User: The target is a CatB-related O-acetyltransferase from Gammaproteobacteria.

Target sequence: MALIRTDCHPRAKCYENVSIIDSNIGCSSIGDNSNLVNMTIDDNVKIDRNNYLYHSSIGVYSYTGRNTTILHTQVGSFCSISWNVSIGGANHDYSRIAQHSFLYDDTSKIRHCSSGVEYDRFSDQLSIGSDVWIACGVVITRGVTIGDGAVVGANAVVTKDVPPYAIVAGNPAKVIKYRFSPEIIDILLTIKWWNWPIEKIKKNYELLSQQPSIDQLNKFIEGK

Starting minibinder: MRKKIFKGLDEEDRSFLYNFFNLAARRFGDQIEDPEAREIIDRIMRKKRKDISEEDFDELFEIMSKNPEARERLKRLLRRRFLRRRL

This is the structural model for those sequences.
């Protein structure tokens, strides 16, 4: 067990058998048996048990369910990520005669030299916006952007970008509808309530809890 | 004249800094009043991770350190993480 070079907020809660290496952890909680390497976790994040989180960032108030893996991904704020979610698995270069990982490391003891082939297994960037709901059992492959406010239905396999506020489902996942009209989506992407100071969010709880209308949102913008 | 803060970064350090500044830009970017600074942040963060230079990280650090919360987290992290690697 080695917890090396980690900067944790004094009130962060790390539960049993947690391993955290080379990370920056805000005032957040990390559930049992979770393994974090090279993570930037902001405040008020809740990581459930048995998570594998690698080379990623997670914004304020986002949470994960149990048995979730996130690799080399930037995750925004106020995201609801459920259990058994797999995000950002490493690529293999299938353009070569061999595609096995012995090309990238020597743990299989196949080569006699010190270097493997150069291939960035995470070069296809992957990002997830804010106010995103990722239901259980979802798989997200590399090279996609999940837009702010999107919904990814249970057991979906996401292989292409998800537009802001889109609801996607299936394998491969496809857009089945949008949460709101284009006009409402444009307003919400302008105000970006997930970036407000927490006191502003608390003061505007009633607004955030309602079904939106253009008149209501415009009055909010005018009166700010 | 930019200060040289980040030298000899390995891949773990570069990955960490990329994720840190990506989070900071998302959280605090709209609070940067100087439009030239905002444009610099946007330009650097649009690059692929491998294309972000040490000079780019220095520039991000300078801009973000003007936000008190980001600066405090940056200073604590840099002192603990990189100082220990030198030792």
């Amino acid at each position: 067990m080695a917890l090396i070079r980690t900067d944790c907020h004094p009130r962060a809660k790390c539960y049993e058998n947690v391993s955290i290496i080379d990370s920056n952890i805000g005032c957040s909680s990390i559930g049992d048996n979770s393994n974090l390497v090279n993570m930037t976790i902001d405040d008020n994040v809740k990581i459930d048990r048995n998570n594998y989180l690698y080379h990623s960032s997670i914004g304020v108030y986002s949470y994960t369910g149990r048995n979730t893996t996130i690799l080399h991904t930037q995750v925004g704020s106020f995201c609801s990520i459920s259990w058994n979610v797999s995000i950002g698995g490493a690529n293999h270069d299938y353009s070569r005669i061999a595609q096995h990982s012995f090309l990238y490391d020597d743990t299989s003891k196949i080569r006699h030299c010190s270097s493997g082939v150069e291939y960035d297994r995470f070069s296809d960037q992957l990002s997830i916006g804010s106010d995103v709901w990722i239901a259980c059992g979802v798989v997200i492959t590399r090279g996609v952007t999940i837009g702010d406010g999107a919904v990814v239905g249970a057991n979906a396999v996401v292989t292409k970008d998800v537009p802001p506020y889109a609801i996607v489902a299936g394998n491969p996942a496809k857009v089945i509808k949008y949460r709101f009209s284009p006009e409402i989506i444009d307003i919400l992407l302008t105000i970006k309530w997930w970036n407000w100071p927490i006191e502003k969010i608390k003061k505007n709880y009633e607004l955030l809890s309602q079904q939106p209308s253009i008149d209501q949102l415009n009055k909010f913008i005018e009166g700010k | 004249m930019r200060k040289k803060i980040f030298k000899g970064l390995d891949e773990e350090d570069r990955s960490f800094l990329y994720n840190f500044f990506n989070l900071a830009a998302r959280r605090f970017g709209d609070q940067i009043e100087d439009p030239e600074a905002r444009e610099i942040i946007d330009r650097i963060m649009r690059k692929k991770r491998k294309d972000i230079s040490e000079e780019d990280f220095d520039e991000l650090f300078e801009i973000m350190s003007k936000n008190p919360e980001a600066r405090e987290r940056l200073k604590r992290l840099l002192r603990r993480r990189f100082l220990r690697r030198r030792l």

All structures and effects here are computed predictions, with nothing measured in a lab. What does the binder mutation R81D do?

Model: The predicted effect is positive. Arg81, in helix 5, hydrogen-bonds to the backbone of target Asp22, whereas Asp81 has no steady partner. Elsewhere, binder Arg26 gains a hydrogen bond to target Asn195 and binder Asp30 a salt bridge to target Lys192, while links to target Gln125 and Asp43 are lost. The benefit may therefore be indirect. This variant becomes the parent for further mutations.

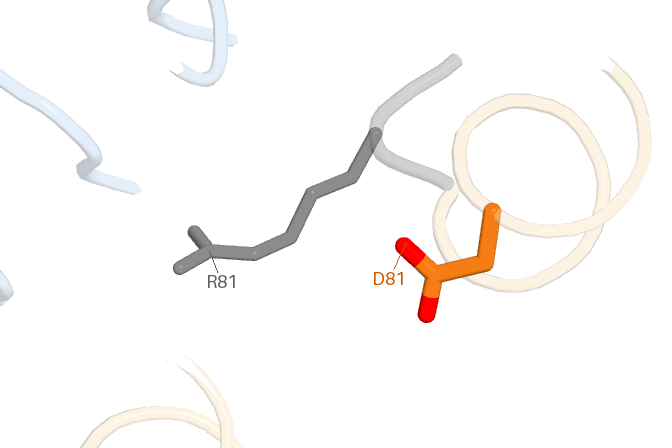
R81D, with the old binder laid onto the new pose, the old side chain gray and the new orange; target residues, blue in close-ups, are too distant to appear. Here and below, any dashes link polar atoms that lie close in one sampled model; only those that persist from model to model count as bonds in the text.

User: What about D30G, R49M and R84K together?

Model: Their predicted effect is negative, so the parent stays. Gly30 gives up the salt bridge to target Lys192, and glycine may also loosen helix 1. Binder loop position 49 only grazes target Gln125 with either side chain, and position 84 in helix 5 has no lasting contact. D30G is a plausible cause, but is not isolated.

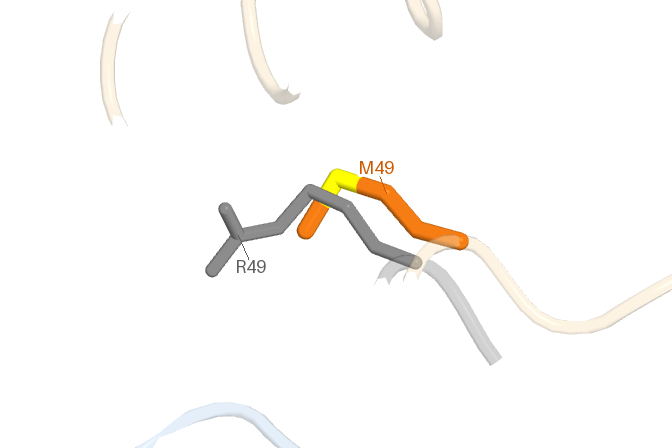
R49M, with no target residue near enough to draw.

User: How do R26F, K50A and R84A fare?

Model: The predicted effect is strongly negative, and they are dropped. In the parent, Arg26 on helix 1 hydrogen-bonds to the backbone of target Gln74 and Ile128, which a phenylalanine ring cannot do. Binder Lys50 and Arg84 have no steady contacts, so suspicion falls on R26F, though the variant cannot be placed reliably on the target.

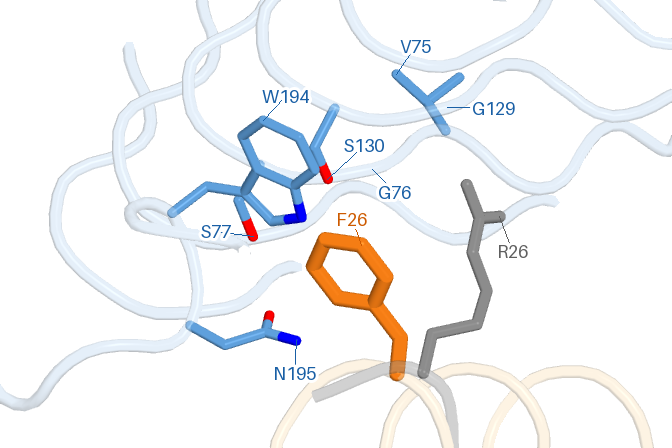
R26F overlaid on the parent's pose, near target Val75, Gly76, Gly129 and Asn195.

User: And Y18T with K48Y?

Model: This pair has a large negative predicted effect and is discarded. Tyr18 on helix 1 rests against target Gln74 and hydrogen-bonds to target Gln125, which the binder's loop residue Lys48 only brushes. Threonine is probably too short to do the same, but the variant's placement is too uncertain to tell.

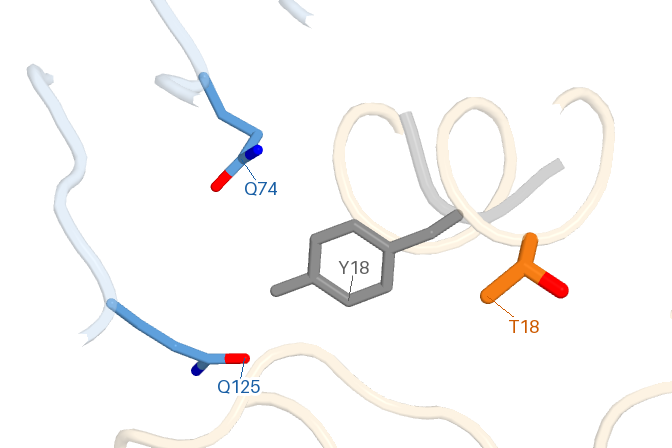
Y18T overlaid on the parent's pose, beside target Gln74 and Gln125.

User: What happens with F16I, R73F and R80M?

Model: The predicted effect is positive, making this the new parent. On helix 1, Ile16 keeps contact with target Asn38 but loses Phe16's backbone hydrogen bond to it and the contact with target Asn24. On helix 4, Phe73 lies against target Asp42, replacing arginine's salt bridge there and hydrogen bond to Asn24. In the loop, Met80 settles onto target Ser23 and Asn24, whereas Arg80 only skimmed the surface. The whole binder shifts, and its Phe20 meets target Thr40, so no single mutation can take the credit.

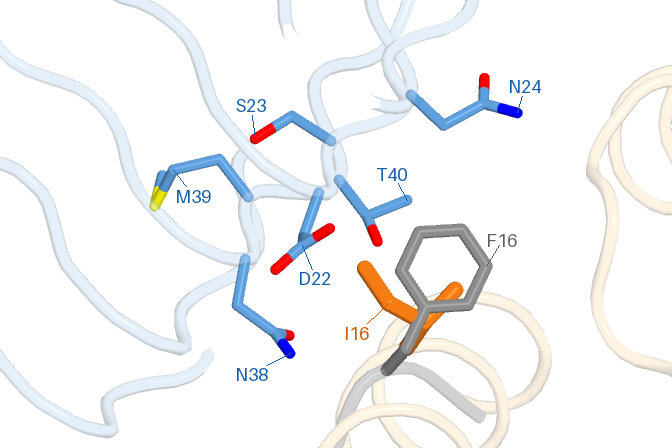
F16I among target Ser23, Asn24, Asn38 and Thr40.

User: What do N19S and L23H do?

Model: They come out strongly negative in the prediction, and the parent stands. Both sit in helix 1. Asn19 touches target Ser56 and Ser57 and hydrogen-bonds to Gln74; the shorter Ser19 bonds to target Thr40 instead. His23 keeps leucine's contacts with target Thr40 and Ser57, loses Ile58 and hydrogen-bonds to Asp42. Meanwhile binder Glu12, Ile16 and Tyr18 lose contacts, suggesting that the new bonds come at the expense of the helix's overall fit.

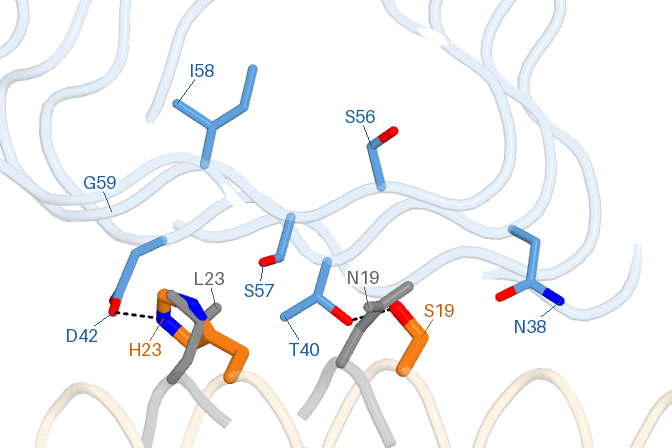
N19S and L23H near target Thr40, Asp42, Ser56 and Ser57.

User: What about Y18D alone?

Model: The predicted effect is strongly negative, so Tyr18 stays. Its ring lies against target Gln74, and with aspartate no dependable pose emerges. This isolates position 18: a short, charged side chain apparently cannot replace the broad aromatic surface, which also fits the Y18T variant.

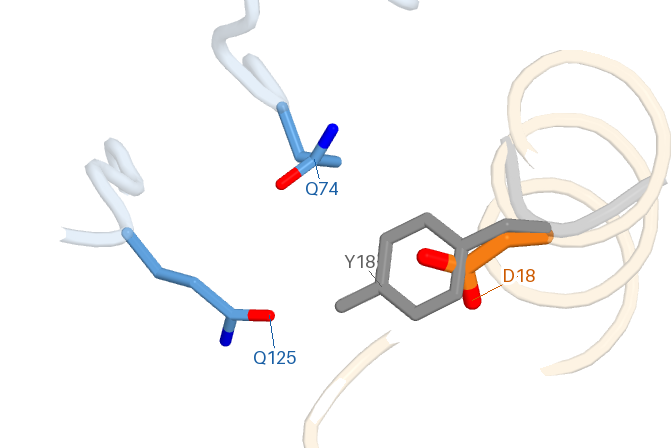
Y18D overlaid on the parent's pose, with target Gln74 and Gln125.

User: And M80L?

Model: Here the predicted effect is negative, and Met80 is kept. Leucine still touches target Asn24 but loses Ser23, and binder Arg76 loses its backbone hydrogen bond to Asn24. Methionine's longer, unbranched chain may follow this surface more closely.

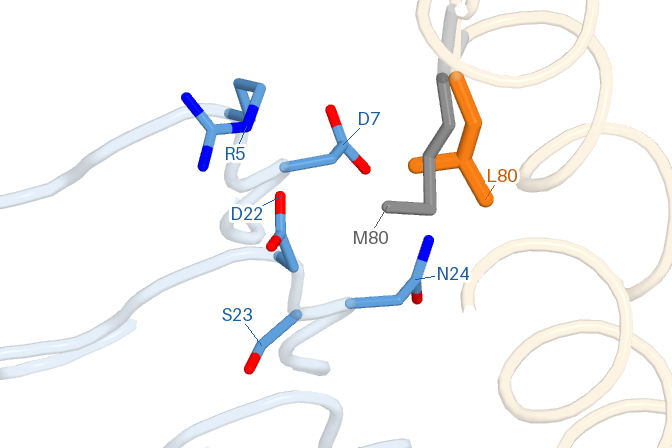
M80L near target Asp22, Ser23 and Asn24.

User: How does the variant with E12K, L77M and M80R compare?

Model: Its predicted effect is strongly negative, and it is set aside. Glu12 on helix 1 hydrogen-bonds to target Asn38 and His55 despite sitting near the like-charged Asp22. Lys12 gains a salt bridge to Asp22, but loses those bonds and approaches target Arg5. Binder Arg80 leaves target Ser23 and Asn24 for Arg5 and Asp7, while position 77 on helix 4 hardly reaches Asn24 either way. The new charge pair seemingly cannot repay the losses.

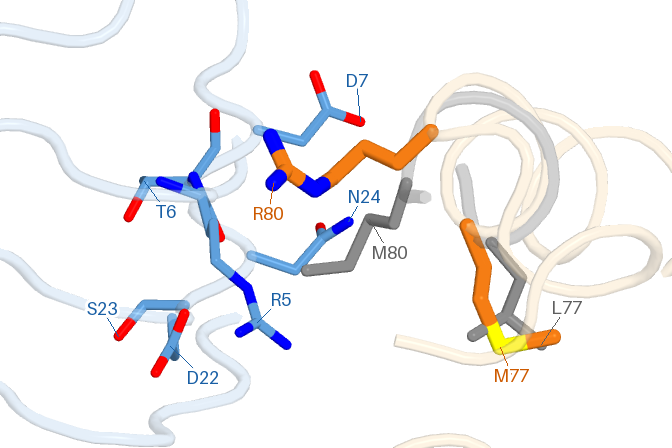
M80R and L77M with target Arg5, Asp7, Ser23 and Asn24.

User: What comes of I16T and N22H?

Model: A negative predicted effect, leaving the parent unchanged. On helix 1, Thr16 swaps nonpolar contact with target Asn38 for a hydrogen bond, and His22 touches target Gln74 as Asn22 does. Despite new hydrogen bonds elsewhere, binder Met80 leaves target Ser23 and Asn24, and binder Arg26 releases target Ile128, which may explain the decline.

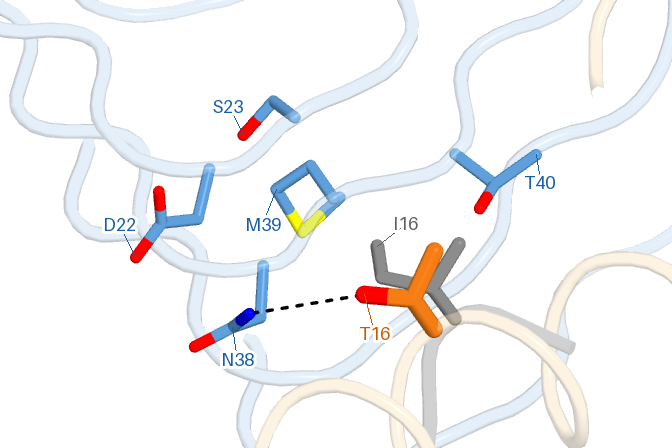
I16T beside target Ser23, Asn38 and Thr40.

User: What about F20K, R76K and R79Y?

Model: Together they have a strongly negative predicted effect, and none is kept. In the parent, Phe20 on helix 1 covers target Thr40. On helix 4, Arg76 hydrogen-bonds to target Asn24 and the Ile41 backbone and pairs with Asp42, while Arg79 pairs with target Asp7. Lysine keeps the charge at 76 but lacks arginine's spread of hydrogen-bond donors. Without a trustworthy pose, any of these mutations could be responsible.

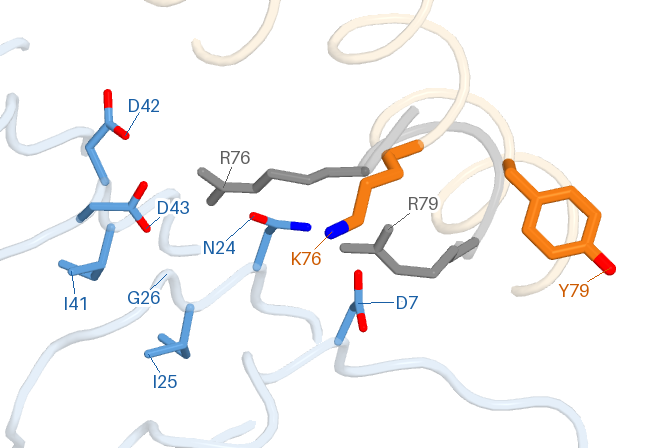
R76K and R79Y near target Asp7, Asn24, Ile41 and Asp42.

User: What does S15G do?

Model: The predicted effect is about neutral, and the parent keeps Ser15. Glycine removes this helix 1 residue's hydrogen bond to target Asn38, and binder Glu12 loses one there too. Binder Asn19 gains bonds to the backbone of target Asn38 and Ser56, which may compensate.

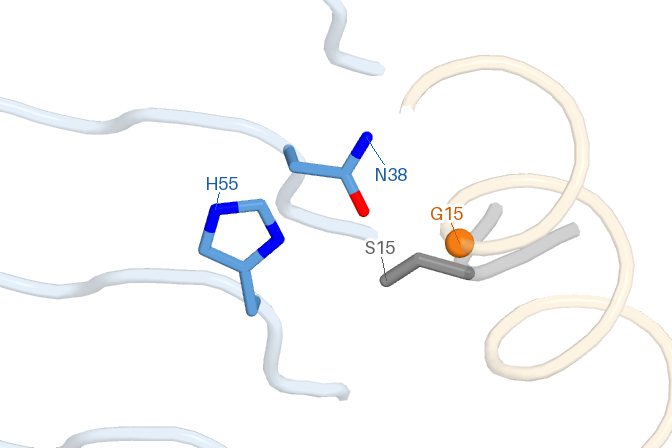
S15G beside target Asn38 and His55.

User: And Y18N with R76N?

Model: The prediction shows a large negative effect, so both are rejected. Asparagine removes the ring that meets target Gln74, and at binder position 76 it lacks the charge to pair with target Asp42. The variant has no reliable placement, and both losses may contribute.

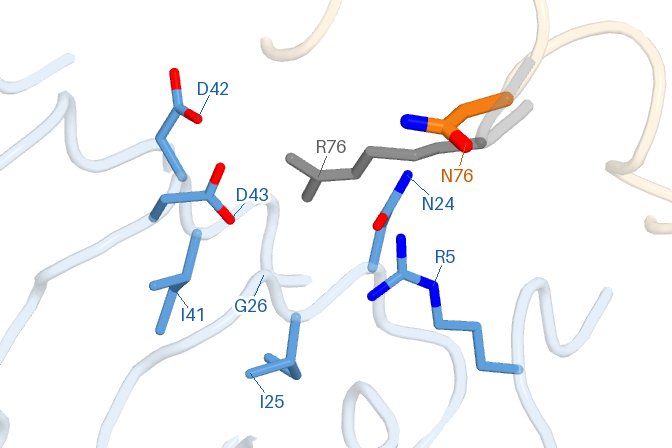
R76N with target Asn24, Ile41 and Asp42.

User: How about I16F and R84L?

Model: Their predicted effect is positive, and both enter the parent. The restored Phe16 lies against target Ser23 and Asn24 and makes a backbone hydrogen bond to Asn38, where Ile16 simply touches Asn38. Binder Leu23 regains target Asp42, though binder Ser15 and Asn19 each give up a contact. Leu84 has no steady partner, so Phe16 is the likelier contributor, although it is not isolated. F16I may have been just a passenger earlier.

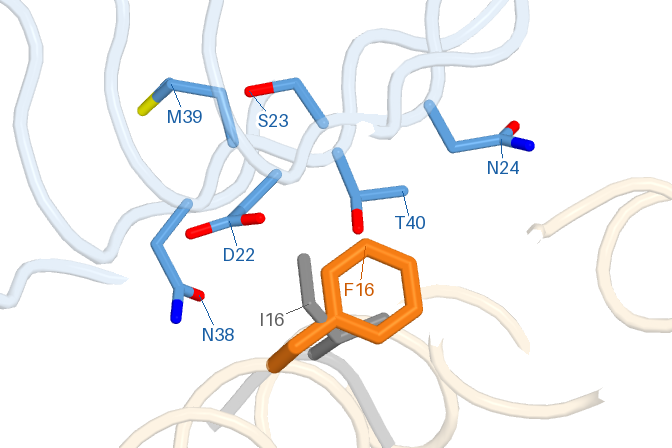
I16F among target Ser23, Asn24 and Asn38.

User: What happens with S15D, F20L and R76E?

Model: The predicted effect is strongly negative, and the parent is retained. Its Ser15 hydrogen-bonds to target His55, its Phe20 covers target Thr40, and its Arg76 pairs with target Asp42. Glu76 would probably repel that aspartate, but the variant's pose is unresolved and the mutations cannot be separated.

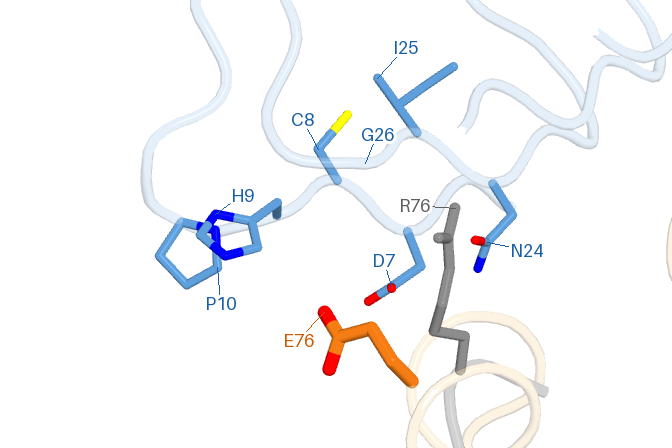
R76E overlaid on the parent's pose, near target Asp7, Asn24 and Gly26.

User: Which design is best overall, and what does this target want?

Model: The best is the variant that adds I16F and R84L: MRKKIFKGLDEEDRSFLYNFFNLAARRFGDQIEDPEAREIIDRIMRKKRKDISEEDFDELFEIMSKNPEAREFLKRLLRMDFLLRRL

It differs from the start by R73F, R80M, R81D and R84L, with a strongly positive predicted effect overall and a confidently modelled interface.

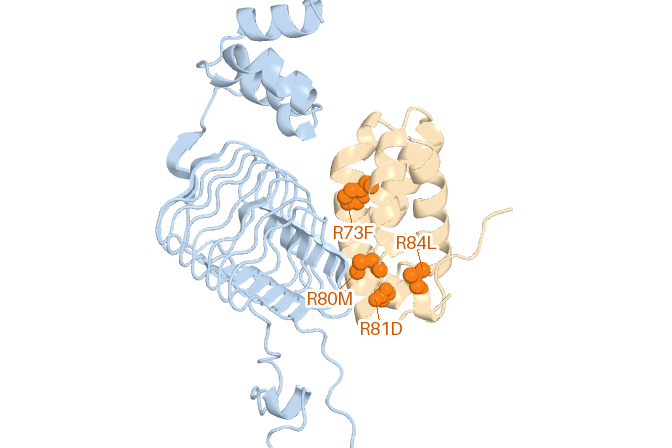
The final complex, target pale blue and binder pale orange, with side chains that differ from the start as orange spheres.

The predictions favor an interface built on binder helix 1. Its aromatic Tyr18 meets target Gln74, Phe16 meets target Ser23 and Asn24, and Phe20 meets target Thr40, with nonpolar Leu23 against target Asp42 and Ser57. Polar side chains surround them: Glu12 bonds to target Asn38 and His55, Asn19 to target His55 and Gln74, Arg26 to the target's Ile128 backbone, and Arg27 to target Asp42. Beyond that helix, they favor arginines at 76 and 79 facing target Asp42 and Asp7, and a flexible methionine at 80. Position 15 tolerates glycine.

They disfavor small polar residues at 18 and leucine at 80, the positions where single mutations do harm. Combined mutations also argue against replacing Arg26 or Arg76, or trading the existing contacts of Glu12, Asn19 and Leu23 for new polar bonds.